Nanobody design against a stress-response A/B barrel protein

The target is a stress-response A/B barrel domain-containing protein from Oscillospiraceae.

Target sequence: MDEISGHGHCAAAGYCDGTVAGAAVYWPMKHCIIAKYTPQAYERREELLPRIREIFAVAGEIPGVRGAEVYSNCVARENRYDVMIVLEMDRAALVRYDESEMHHRWKDEFGGLLEKKAIFDYG

Starting nanobody, numbered sequentially along the chain: QVQLQESGGGLVQPGGSLRLSCAASGTIVSIHTMGWYRQAPGKERELVASIFTGGLTIYAESVEGRFTISRDNVKNTLYLQMNSLKPEDTAMYYCRDFRHRSWGQGTQVTVSS

The two are predicted to dock like this:
């Protein structure tokens, strides 16, 4: 059966799940960083947002990362985080992202400005 | 190669003041995000203050209103002015250039009566 996977035939949904050599098979995911500022950083959140965007603007230069989007929380209620960063990438790229200079810059410049951070990967 | 050299620490009474200096070479303090960290015995290193390109400053809650981060572009030097010092400010203080991820050697601040 799967010896013929060399040129993969998608006769039915699901048959193409990575068994075809030479096909562009990838495992996309979204890497989500959800963060809450310290109260002091929160007071400067409008000035910090463009700095975050600047750091993540080069994410697409990492092999297997397609880019990043940065979102501000828009609802002022309890139990909310302040900013969310969503990177779209292949799963294999997570290690390259973790080791990248932009990821180190994010951690160094913002790590001490956050009181909470959560990671959620999906796709 | 980036080199950072802290100075200005010492022993001081509660309520006193100190000014820490961080002389930099191999980098330009005005064009990188710079910061001061401190590490008390048995504790993790914590961010005290940051200064971003363009001059935005952010302080830890424990030091806000008492400490001021600044830089002198002519001398290529980062400063931390520390006023109203408390015993809990006792720590080794380090400066850092975030772009080059460099640390200085540290300078000891001890606040005790």
């Amino acid at each position: 059966m799967d010896e013929i996977s060399g040129h993969g035939h998608c006769a039915a949904a699901g048959y193409c799940d990575g068994t075809v050599a030479g096909a562009a098979v990838y495992w996309p995911m979204k890497h989500c960083i959800i963060a809450k500022y310290t109260p002091q950083a929160y007071e400067r959140r409008e000035e910090l947002l463009p700095r975050i965007r600047e750091i993540f603007a080069v994410a697409g230069e990492i092999p297997g990362v397609r880019g990043a989007e940065v979102y501000s929380n828009c609802v002022a209620r309890e139990n909310r985080y302040d900013v969310m960063i969503v990177l779209e990438m292949d799963r294999a790229a997570l290690v390259r992202y973790d080791e990248s200079e932009m990821h180190h810059r994010w951690k160094d410049e913002f790590g001490g400005l956050l009181e909470k951070k959560a990671i959620f990967d999906y796709g | 190669q980036v080199q950072l050299q802290e100075s200005g620490g010492g022993l001081v009474q509660p309520g006193g003041s100190l000014r820490l200096s961080c002389a930099a070479s191999g980098t330009i303090v005005s064009i990188h995000t710079m910061g001061w960290y401190r590490q008390a015995p048995g504790k993790e290193r914590e961010l005290v203050a940051s200064i971003f390109t363009g001059g935005l400053t952010i302080y830890a809650e424990s030091v806000e209103g008492r400490f001021t981060i600044s830089r002198d572009n002519v001398k290529n030097t980062l400063y931390l002015q520390m006023n109203s010092l408390k015993p809990e400010d006792t720590a080794m203080y380090y400066c850092r250039d975030f772009r080059h991820r460099s640390w200085g050697q540290g300078t000891q601040v001890t606040v005790s009566s």

Every structure here is computed, and every statement about binding is inferred from those structures rather than measured.

Step 1. Phenylalanine 52 to tyrosine and leucine 56 to methionine, both in the binder's CDR2. Phe52 packs against target Leu48, Arg51, Phe110 and Leu113, and Leu56 against target Arg44, Glu47 and Leu48. Should the binder carry both changes, its predicted affinity will fall sharply. No reliable bound arrangement emerges. The added hydroxyl may suit this largely nonpolar patch poorly, though methionine could also be responsible.

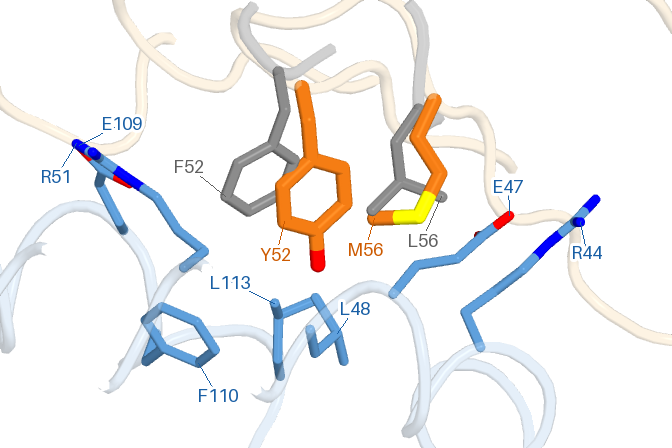
Phe52 to tyrosine and Leu56 to methionine near target Arg44, Leu48, Phe110 and Leu113, with old side chains gray, new ones orange and target residues blue. The close-ups each come from a single predicted structure, whose polar contacts are dashed; the text follows the consensus of the predictions, so the two can differ.

Step 2. Threonine 53 to isoleucine in CDR2 and arginine 101 to glutamine in CDR3. Thr53 has no consistent contact, while Arg101 rests on target His104 and forms a salt bridge with target Asp108. Seemingly, the variant's predicted affinity is far lower than the working design's. Its placement is uncertain. Losing a positive charge beside an acidic surface is a plausible cause.

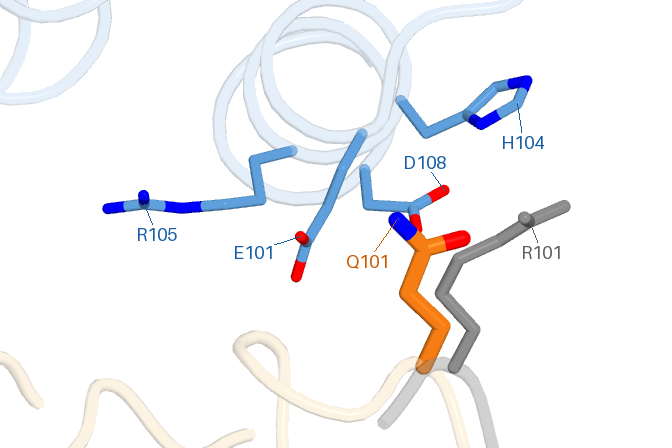
Arg101 to glutamine, with target Glu101, His104, Arg105 and Asp108.

Step 3. Leucine 56 to phenylalanine and, in CDR3, phenylalanine 98 to leucine. Leu56 lies along target Arg44, Glu47 and Leu48, and Phe98 against target Asp108 and Glu109. Predicted binding after these changes: reduced, tentatively. The complex is not reliably placed. A ring may be too bulky at 56, but the two effects cannot be separated.

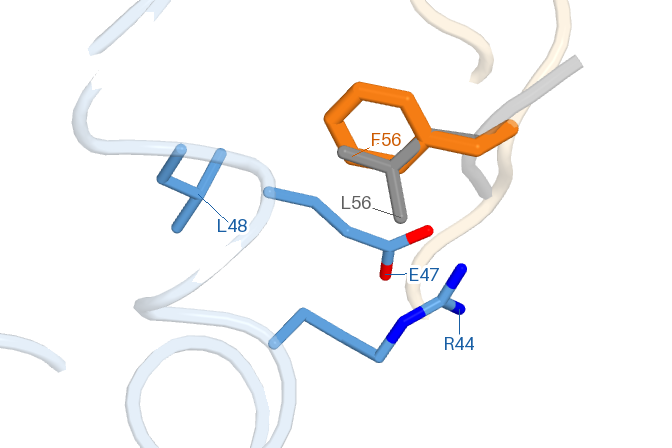
Leu56 to phenylalanine, with target Arg44, Glu47 and Leu48.

Step 4. Phenylalanine 52 to leucine and glycine 54 to serine, both in CDR2. Phe52 sits among target Leu48, Arg51, Phe110 and Leu113, and Gly54 has no regular partner. Under this variant, interaction with the target is expected to be strongly disfavoured. No dependable pose forms. Leucine may underfill the ring's space, or serine may restrict a turn that needs glycine.

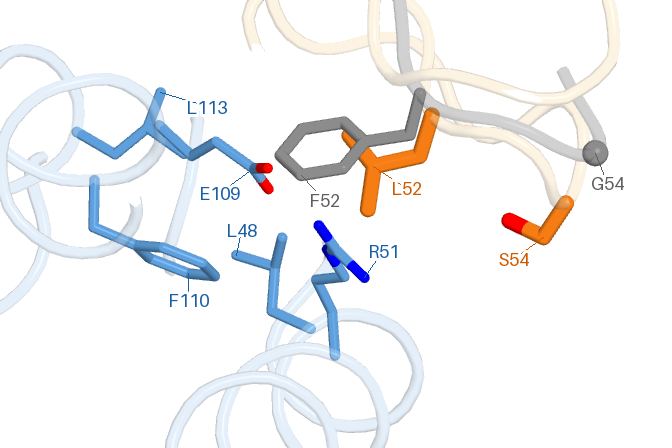
Phe52 to leucine and Gly54 to serine, with target Leu48, Arg51, Phe110 and Leu113.

Step 5. Leucine 56 to serine and phenylalanine 98 to isoleucine. The old side chains meet target Arg44, Glu47 and Leu48, and target Asp108 and Glu109, respectively. With these changes, the binder's modelled hold loosens greatly. Its position is unresolved. Serine probably offers too little nonpolar surface at 56, while isoleucine offers the acids no polar partner.

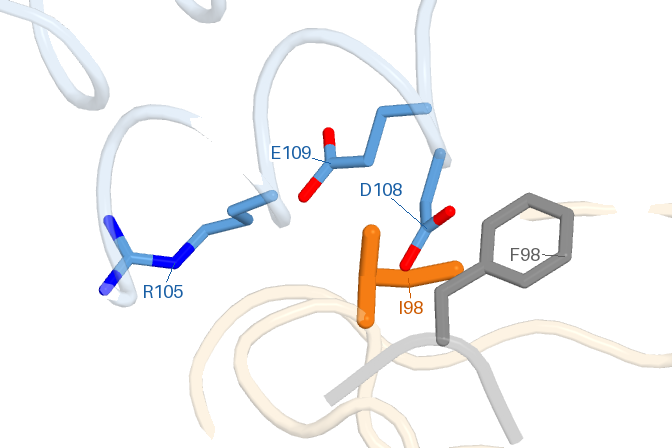
Phe98 to isoleucine, with target Arg105, Asp108 and Glu109.

Step 6. Arginine 96 to leucine and phenylalanine 98 to serine, both in CDR3. Arg96 forms a salt bridge with target Asp108, and Phe98 leans on target Asp108 and Glu109. Predicted effect on binding: essentially none. Leu96 packs against Asp108, Ser98 hydrogen-bonds to Glu109, and binder Ile58 reaches target Gln40. The new hydrogen bond may offset the lost salt bridge. The working design remains the starting sequence.

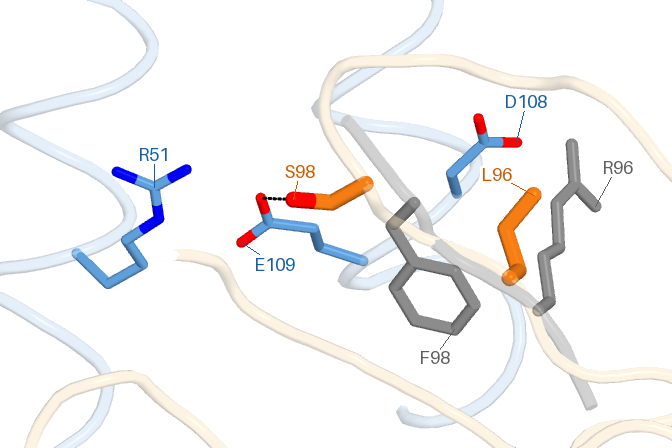
Phe98 to serine and Arg96 to leucine, with target Arg51, Asp108 and Glu109.

Step 7. Phenylalanine 98 to serine and histidine 100 to glycine, both in CDR3. Phe98 contacts target Asp108 and Glu109, whereas His100 has no lasting contact. Should the binder carry this pair, its predicted affinity will rise. Ser98 again hydrogen-bonds to Glu109, Gly100 grazes Asp108, and binder Ile58 adds target Gln40. A hydroxyl plausibly suits the acid better than a ring does, this time with Arg96 retained, though glycine may contribute too. Both changes enter the working design.

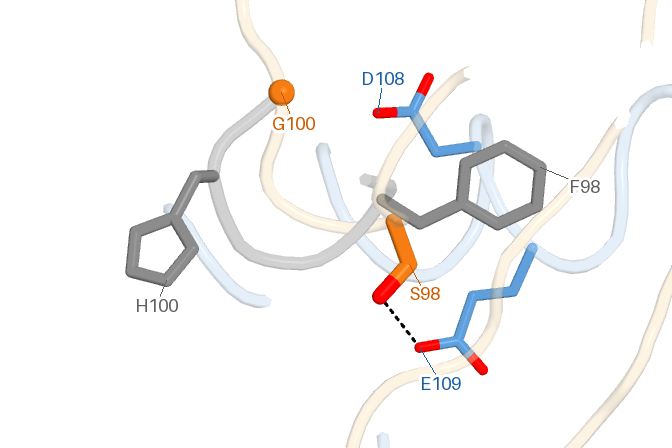
Phe98 to serine and His100 to glycine, with target Asp108 and Glu109.

Step 8. Threonine 33 to leucine in CDR1 and threonine 53 to glutamate. Thr33 hydrogen-bonds to target Glu109, and Thr53 now hydrogen-bonds to target Arg51. Seemingly, this variant's computed affinity is lower than the working design's. Leu33 makes no stable contact, and Glu53 sits near the like charge of target Glu54. Binder Ser98 loses its bond to Glu109, and binder Glu61 leaves target Gln40. Lost hydrogen bonds and charge repulsion probably both count.

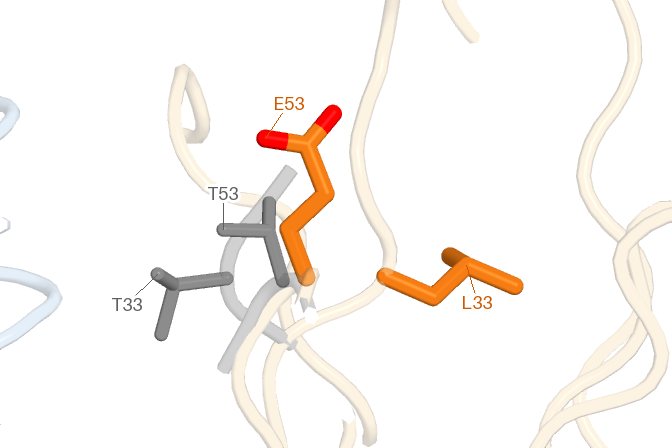
Thr33 to leucine and Thr53 to glutamate, with the old binder laid onto the new pose and no target residue near enough to draw.

Step 9. Phenylalanine 52 to tyrosine and isoleucine 58 to leucine, both in CDR2. Ile58 spans target Gln40, Ala41, Arg44, Leu48 and Leu113, sharing the leucines with Phe52. Predicted binding after these changes: greatly reduced, tentatively. No trustworthy complex appears. Both changes are chemically mild, which suggests that this patch is particular about shape.

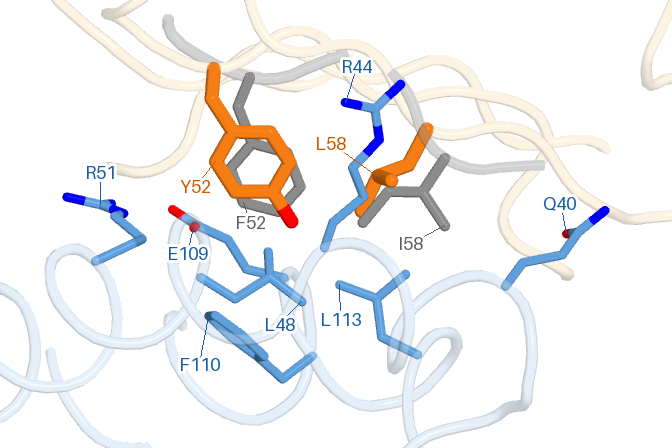
Ile58 to leucine and Phe52 to tyrosine, with target Gln40, Arg44, Leu48, Phe110 and Leu113.

Step 10. Phenylalanine 52 to tyrosine and tyrosine 59 to phenylalanine, both in CDR2. Phe52 occupies its patch around target Phe110, while Tyr59 only brushes target Gln40. Under this variant, interaction is predicted to be heavily disfavoured. The pose is again uncertain. Tyr52 has now fared badly with three different companions, making its hydroxyl the likeliest cause, although it is never tested alone.

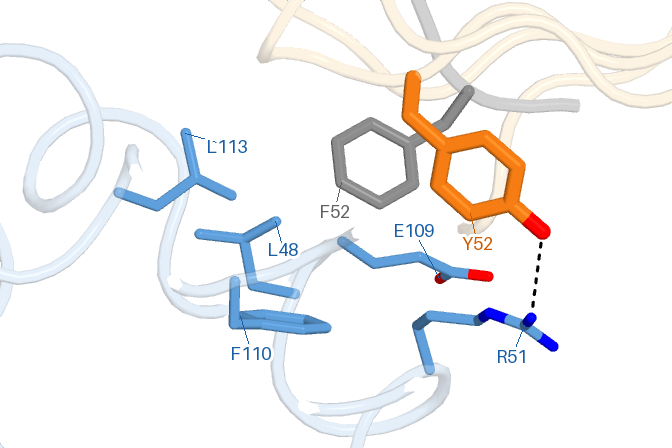
Phe52 to tyrosine, with target Leu48, Arg51, Glu109, Phe110 and Leu113.

Step 11. Leucine 56 to isoleucine and arginine 101 to proline. Leu56 touches target Arg44, Glu47 and Leu48. Binder Arg101 rests on target His104, and its salt bridge is now with target Glu101. With these changes, the modelled hold loosens. Ile56 no longer reaches Leu48, and Pro101 has no regular contact. Binder Arg99 moves against target Arg105, a like charge, and binder Thr53 and Glu61 lose their partners. Poorer packing and less favorable electrostatics are both plausible reasons.

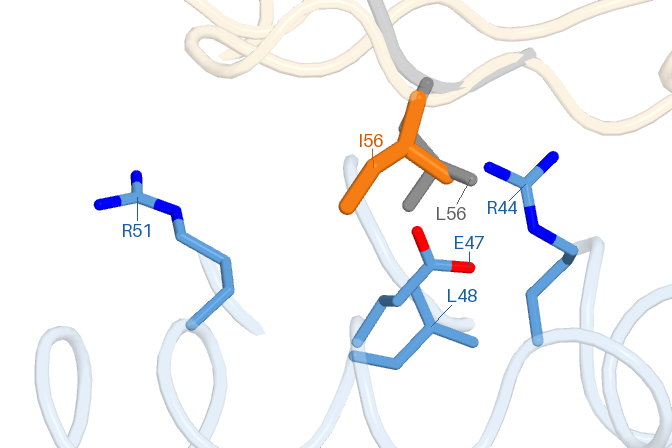
Leu56 to isoleucine, with target Arg44, Glu47, Leu48 and Arg51.

Step 12. Arginine 99 to glycine and glycine 100 to aspartate, both in CDR3. Arg99 has no steady partner, and Gly100 just skims target Asp108. Predicted effect on binding: favorable. The Gly99 backbone hydrogen-bonds to target His104 and Asp108, the Asp100 backbone to His104, and binder Ser98 gains bonds to target Arg105. Shedding a long, positive side chain near Arg105 may let the loop settle against the helix. Binder Thr53 and Glu61 lose their contacts, which therefore seem dispensable. Both changes join the working design.

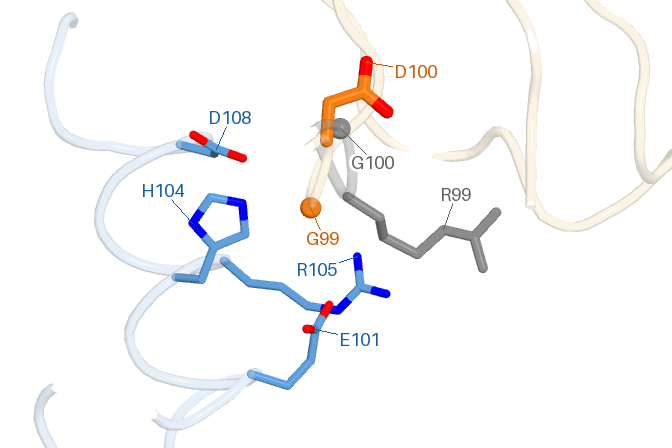
Arg99 to glycine and Gly100 to aspartate, with target Glu101, His104, Arg105 and Asp108.

Step 13. Arginine 96 to isoleucine and glycine 99 to alanine. Arg96 pairs with target Asp108, and the Gly99 backbone bonds to target His104 and Asp108. Should the binder carry these changes, its predicted affinity will drop steeply. Ile96 has no consistent contact, and Ala99 only grazes target Arg105. Binder Ser98 loses Arg105, and framework Tyr37 loses a hydrogen bond to the Asp108 backbone, though Glu61 regains target Gln40. Since step 6 tolerates a nonpolar residue at 96, the added methyl at 99 is a reasonable suspect.

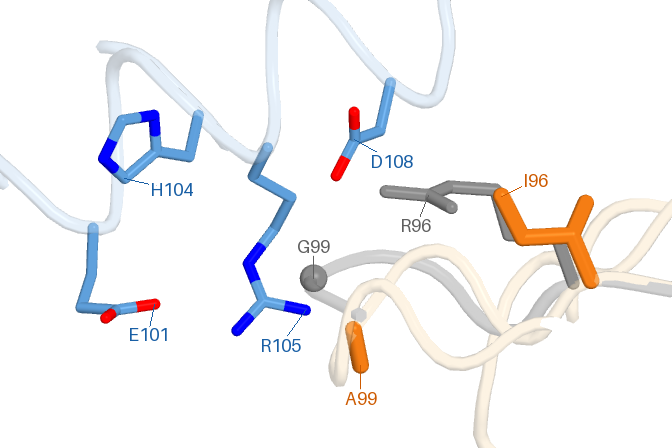
Gly99 to alanine and Arg96 to isoleucine, with target Glu101, His104, Arg105 and Asp108.

Step 14. Serine 98 to phenylalanine and aspartate 100 to histidine, restoring the starting residues. Ser98 hydrogen-bonds to target Arg105 and Glu109, and the Asp100 backbone to target His104. Seemingly, the variant's modelled affinity is much lower than the working design's. Phe98 packs against target Asp108 and Glu109 without hydrogen bonds, and His100 makes no lasting contact. Binder Tyr37 and Gly99 lose their bonds to Asp108, and framework Leu47 leaves target Leu113. The bulkier residues probably unseat the loop.

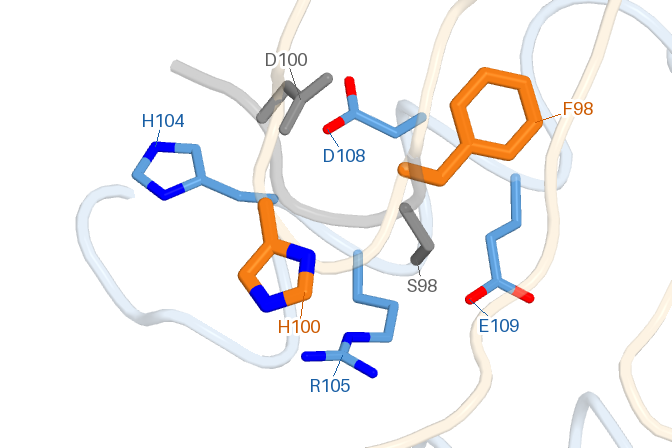
Ser98 to phenylalanine and Asp100 to histidine, with target His104, Arg105, Asp108 and Glu109.

Step 15. Isoleucine 58 to glycine and glycine 99 to proline. Ile58 covers target Gln40, Ala41, Arg44, Leu48 and Leu113, while Gly99 bonds to target His104 and Asp108. Predicted binding after these changes: severely reduced, tentatively. No convincing pose remains. Glycine removes a broad packing surface, and proline stiffens the loop and lacks a backbone NH, so either could suffice.

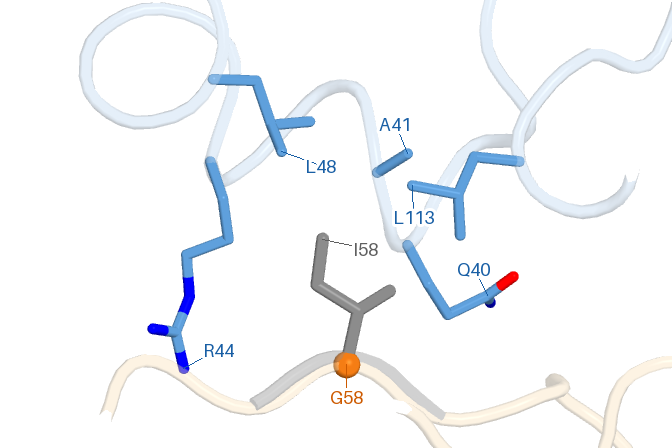
Ile58 to glycine, laid onto the earlier design's pose, with target Gln40, Ala41, Arg44, Leu48 and Leu113.

Step 16. Threonine 33 to aspartate and serine 98 to arginine. Both old residues hydrogen-bond to target Glu109, and Ser98 also to target Arg105. Under this variant, interaction is expected to be strongly disfavoured. The binder cannot be placed with confidence. Each change could set like charges together, Asp33 beside Glu109 and Arg98 beside Arg105.

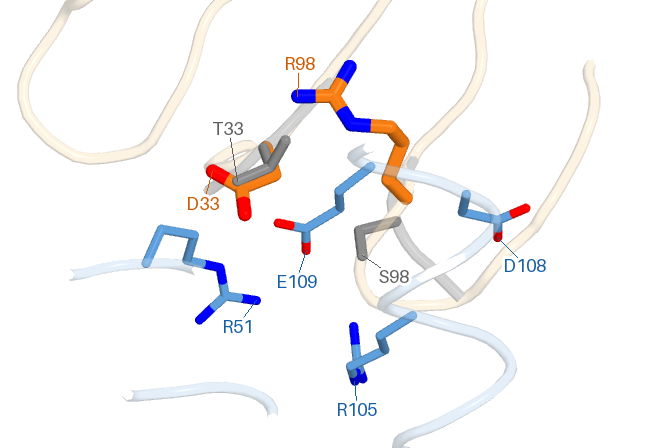
Ser98 to arginine and Thr33 to aspartate, laid onto the earlier design's pose, with target Arg51, Arg105, Asp108 and Glu109.

Step 17. Aspartate 97 to serine, in CDR3. Asp97 makes only marginal contact with target Asp108. With this change, the predicted hold tightens. Ser97 touches Asp108 just as lightly, so the contacts do not explain the gain. Removing a negative charge near an acidic surface may help. The working design takes Ser97.

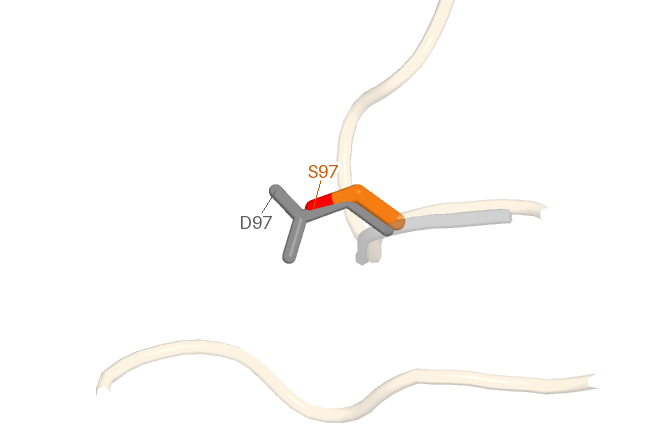
Asp97 to serine, with no target residue near enough to draw.

Step 18. Leucine 56 to serine and threonine 57 to aspartate, both in CDR2. Leu56 lies against target Arg44, Glu47 and Leu48, and the Thr57 backbone hydrogen-bonds to Arg44. Predicted effect on binding: highly unfavorable. The arrangement becomes unreliable. As in step 5, serine likely gives up useful packing, while aspartate's share is unknown.

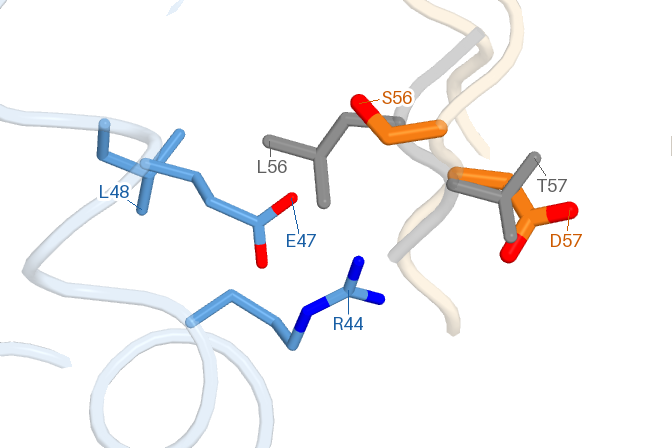
Leu56 to serine and Thr57 to aspartate, laid onto the earlier design's pose, with target Arg44, Glu47 and Leu48.

Step 19. Histidine 32 to alanine in CDR1 and phenylalanine 52 to lysine. His32 brushes target Arg105, and Phe52 packs among target Leu48, Arg51, Phe110 and Leu113. Should the binder carry both changes, its predicted affinity will fall a long way. No credible pose is found. Lysine probably does more harm, bringing a positive charge into a nonpolar patch beside Arg51.

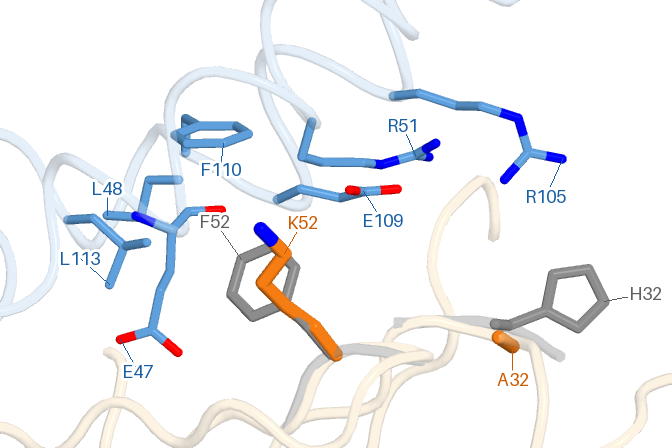
Phe52 to lysine and His32 to alanine, laid onto the earlier design's pose, with target Leu48, Arg51, Arg105, Phe110 and Leu113.

The best design overall is that of step 17, carrying Ser97, Ser98, Gly99 and Asp100. It is predicted to bind far better than the start, with a confidently modelled interface.

Final sequence: QVQLQESGGGLVQPGGSLRLSCAASGTIVSIHTMGWYRQAPGKERELVASIFTGGLTIYAESVEGRFTISRDNVKNTLYLQMNSLKPEDTAMYYCRSSGDRSWGQGTQVTVSS

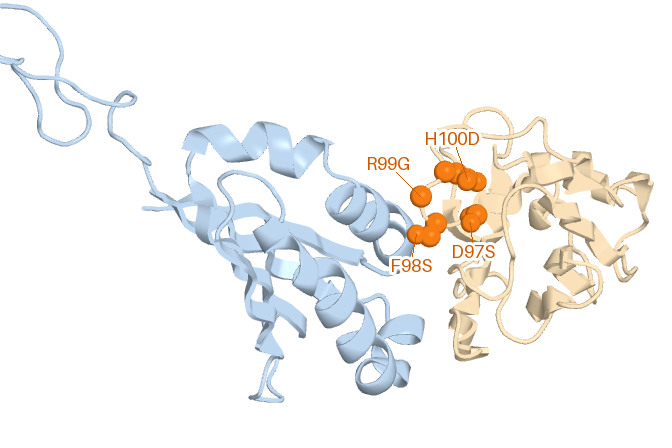
The whole final complex, with the target pale blue, the binder pale orange and side chains that differ from the start as orange spheres.

The predictions favor two kinds of contact with this target's helices. The patch around target Leu48, Phe110 and Leu113 wants closely fitted nonpolar side chains: binder Phe52, Leu56 and Ile58, supported by framework Leu47 and a backbone bond from Thr57 to target Arg44. Every variant altering 52, 56 or 58 scores worse, even with conservative replacements, though each includes a second change.

The stretch from target Glu101 to Glu109 wants hydrogen bonds and complementary charge. The predictions favor small hydroxyl side chains at binder 33 and 98 for Glu109, Tyr37 for the Asp108 backbone, and arginines at 96 and 101 for Asp108 and Glu101, with Arg96 apparently the more replaceable. They also favor neutral serine at 97, the only change tested alone, and Gly99 with Asp100, whose backbones bond to the helix. They argue against bulk at 98 or 99, polar groups at 52 or 56, and like charges facing target Glu54, Arg105, Asp108 or Glu109.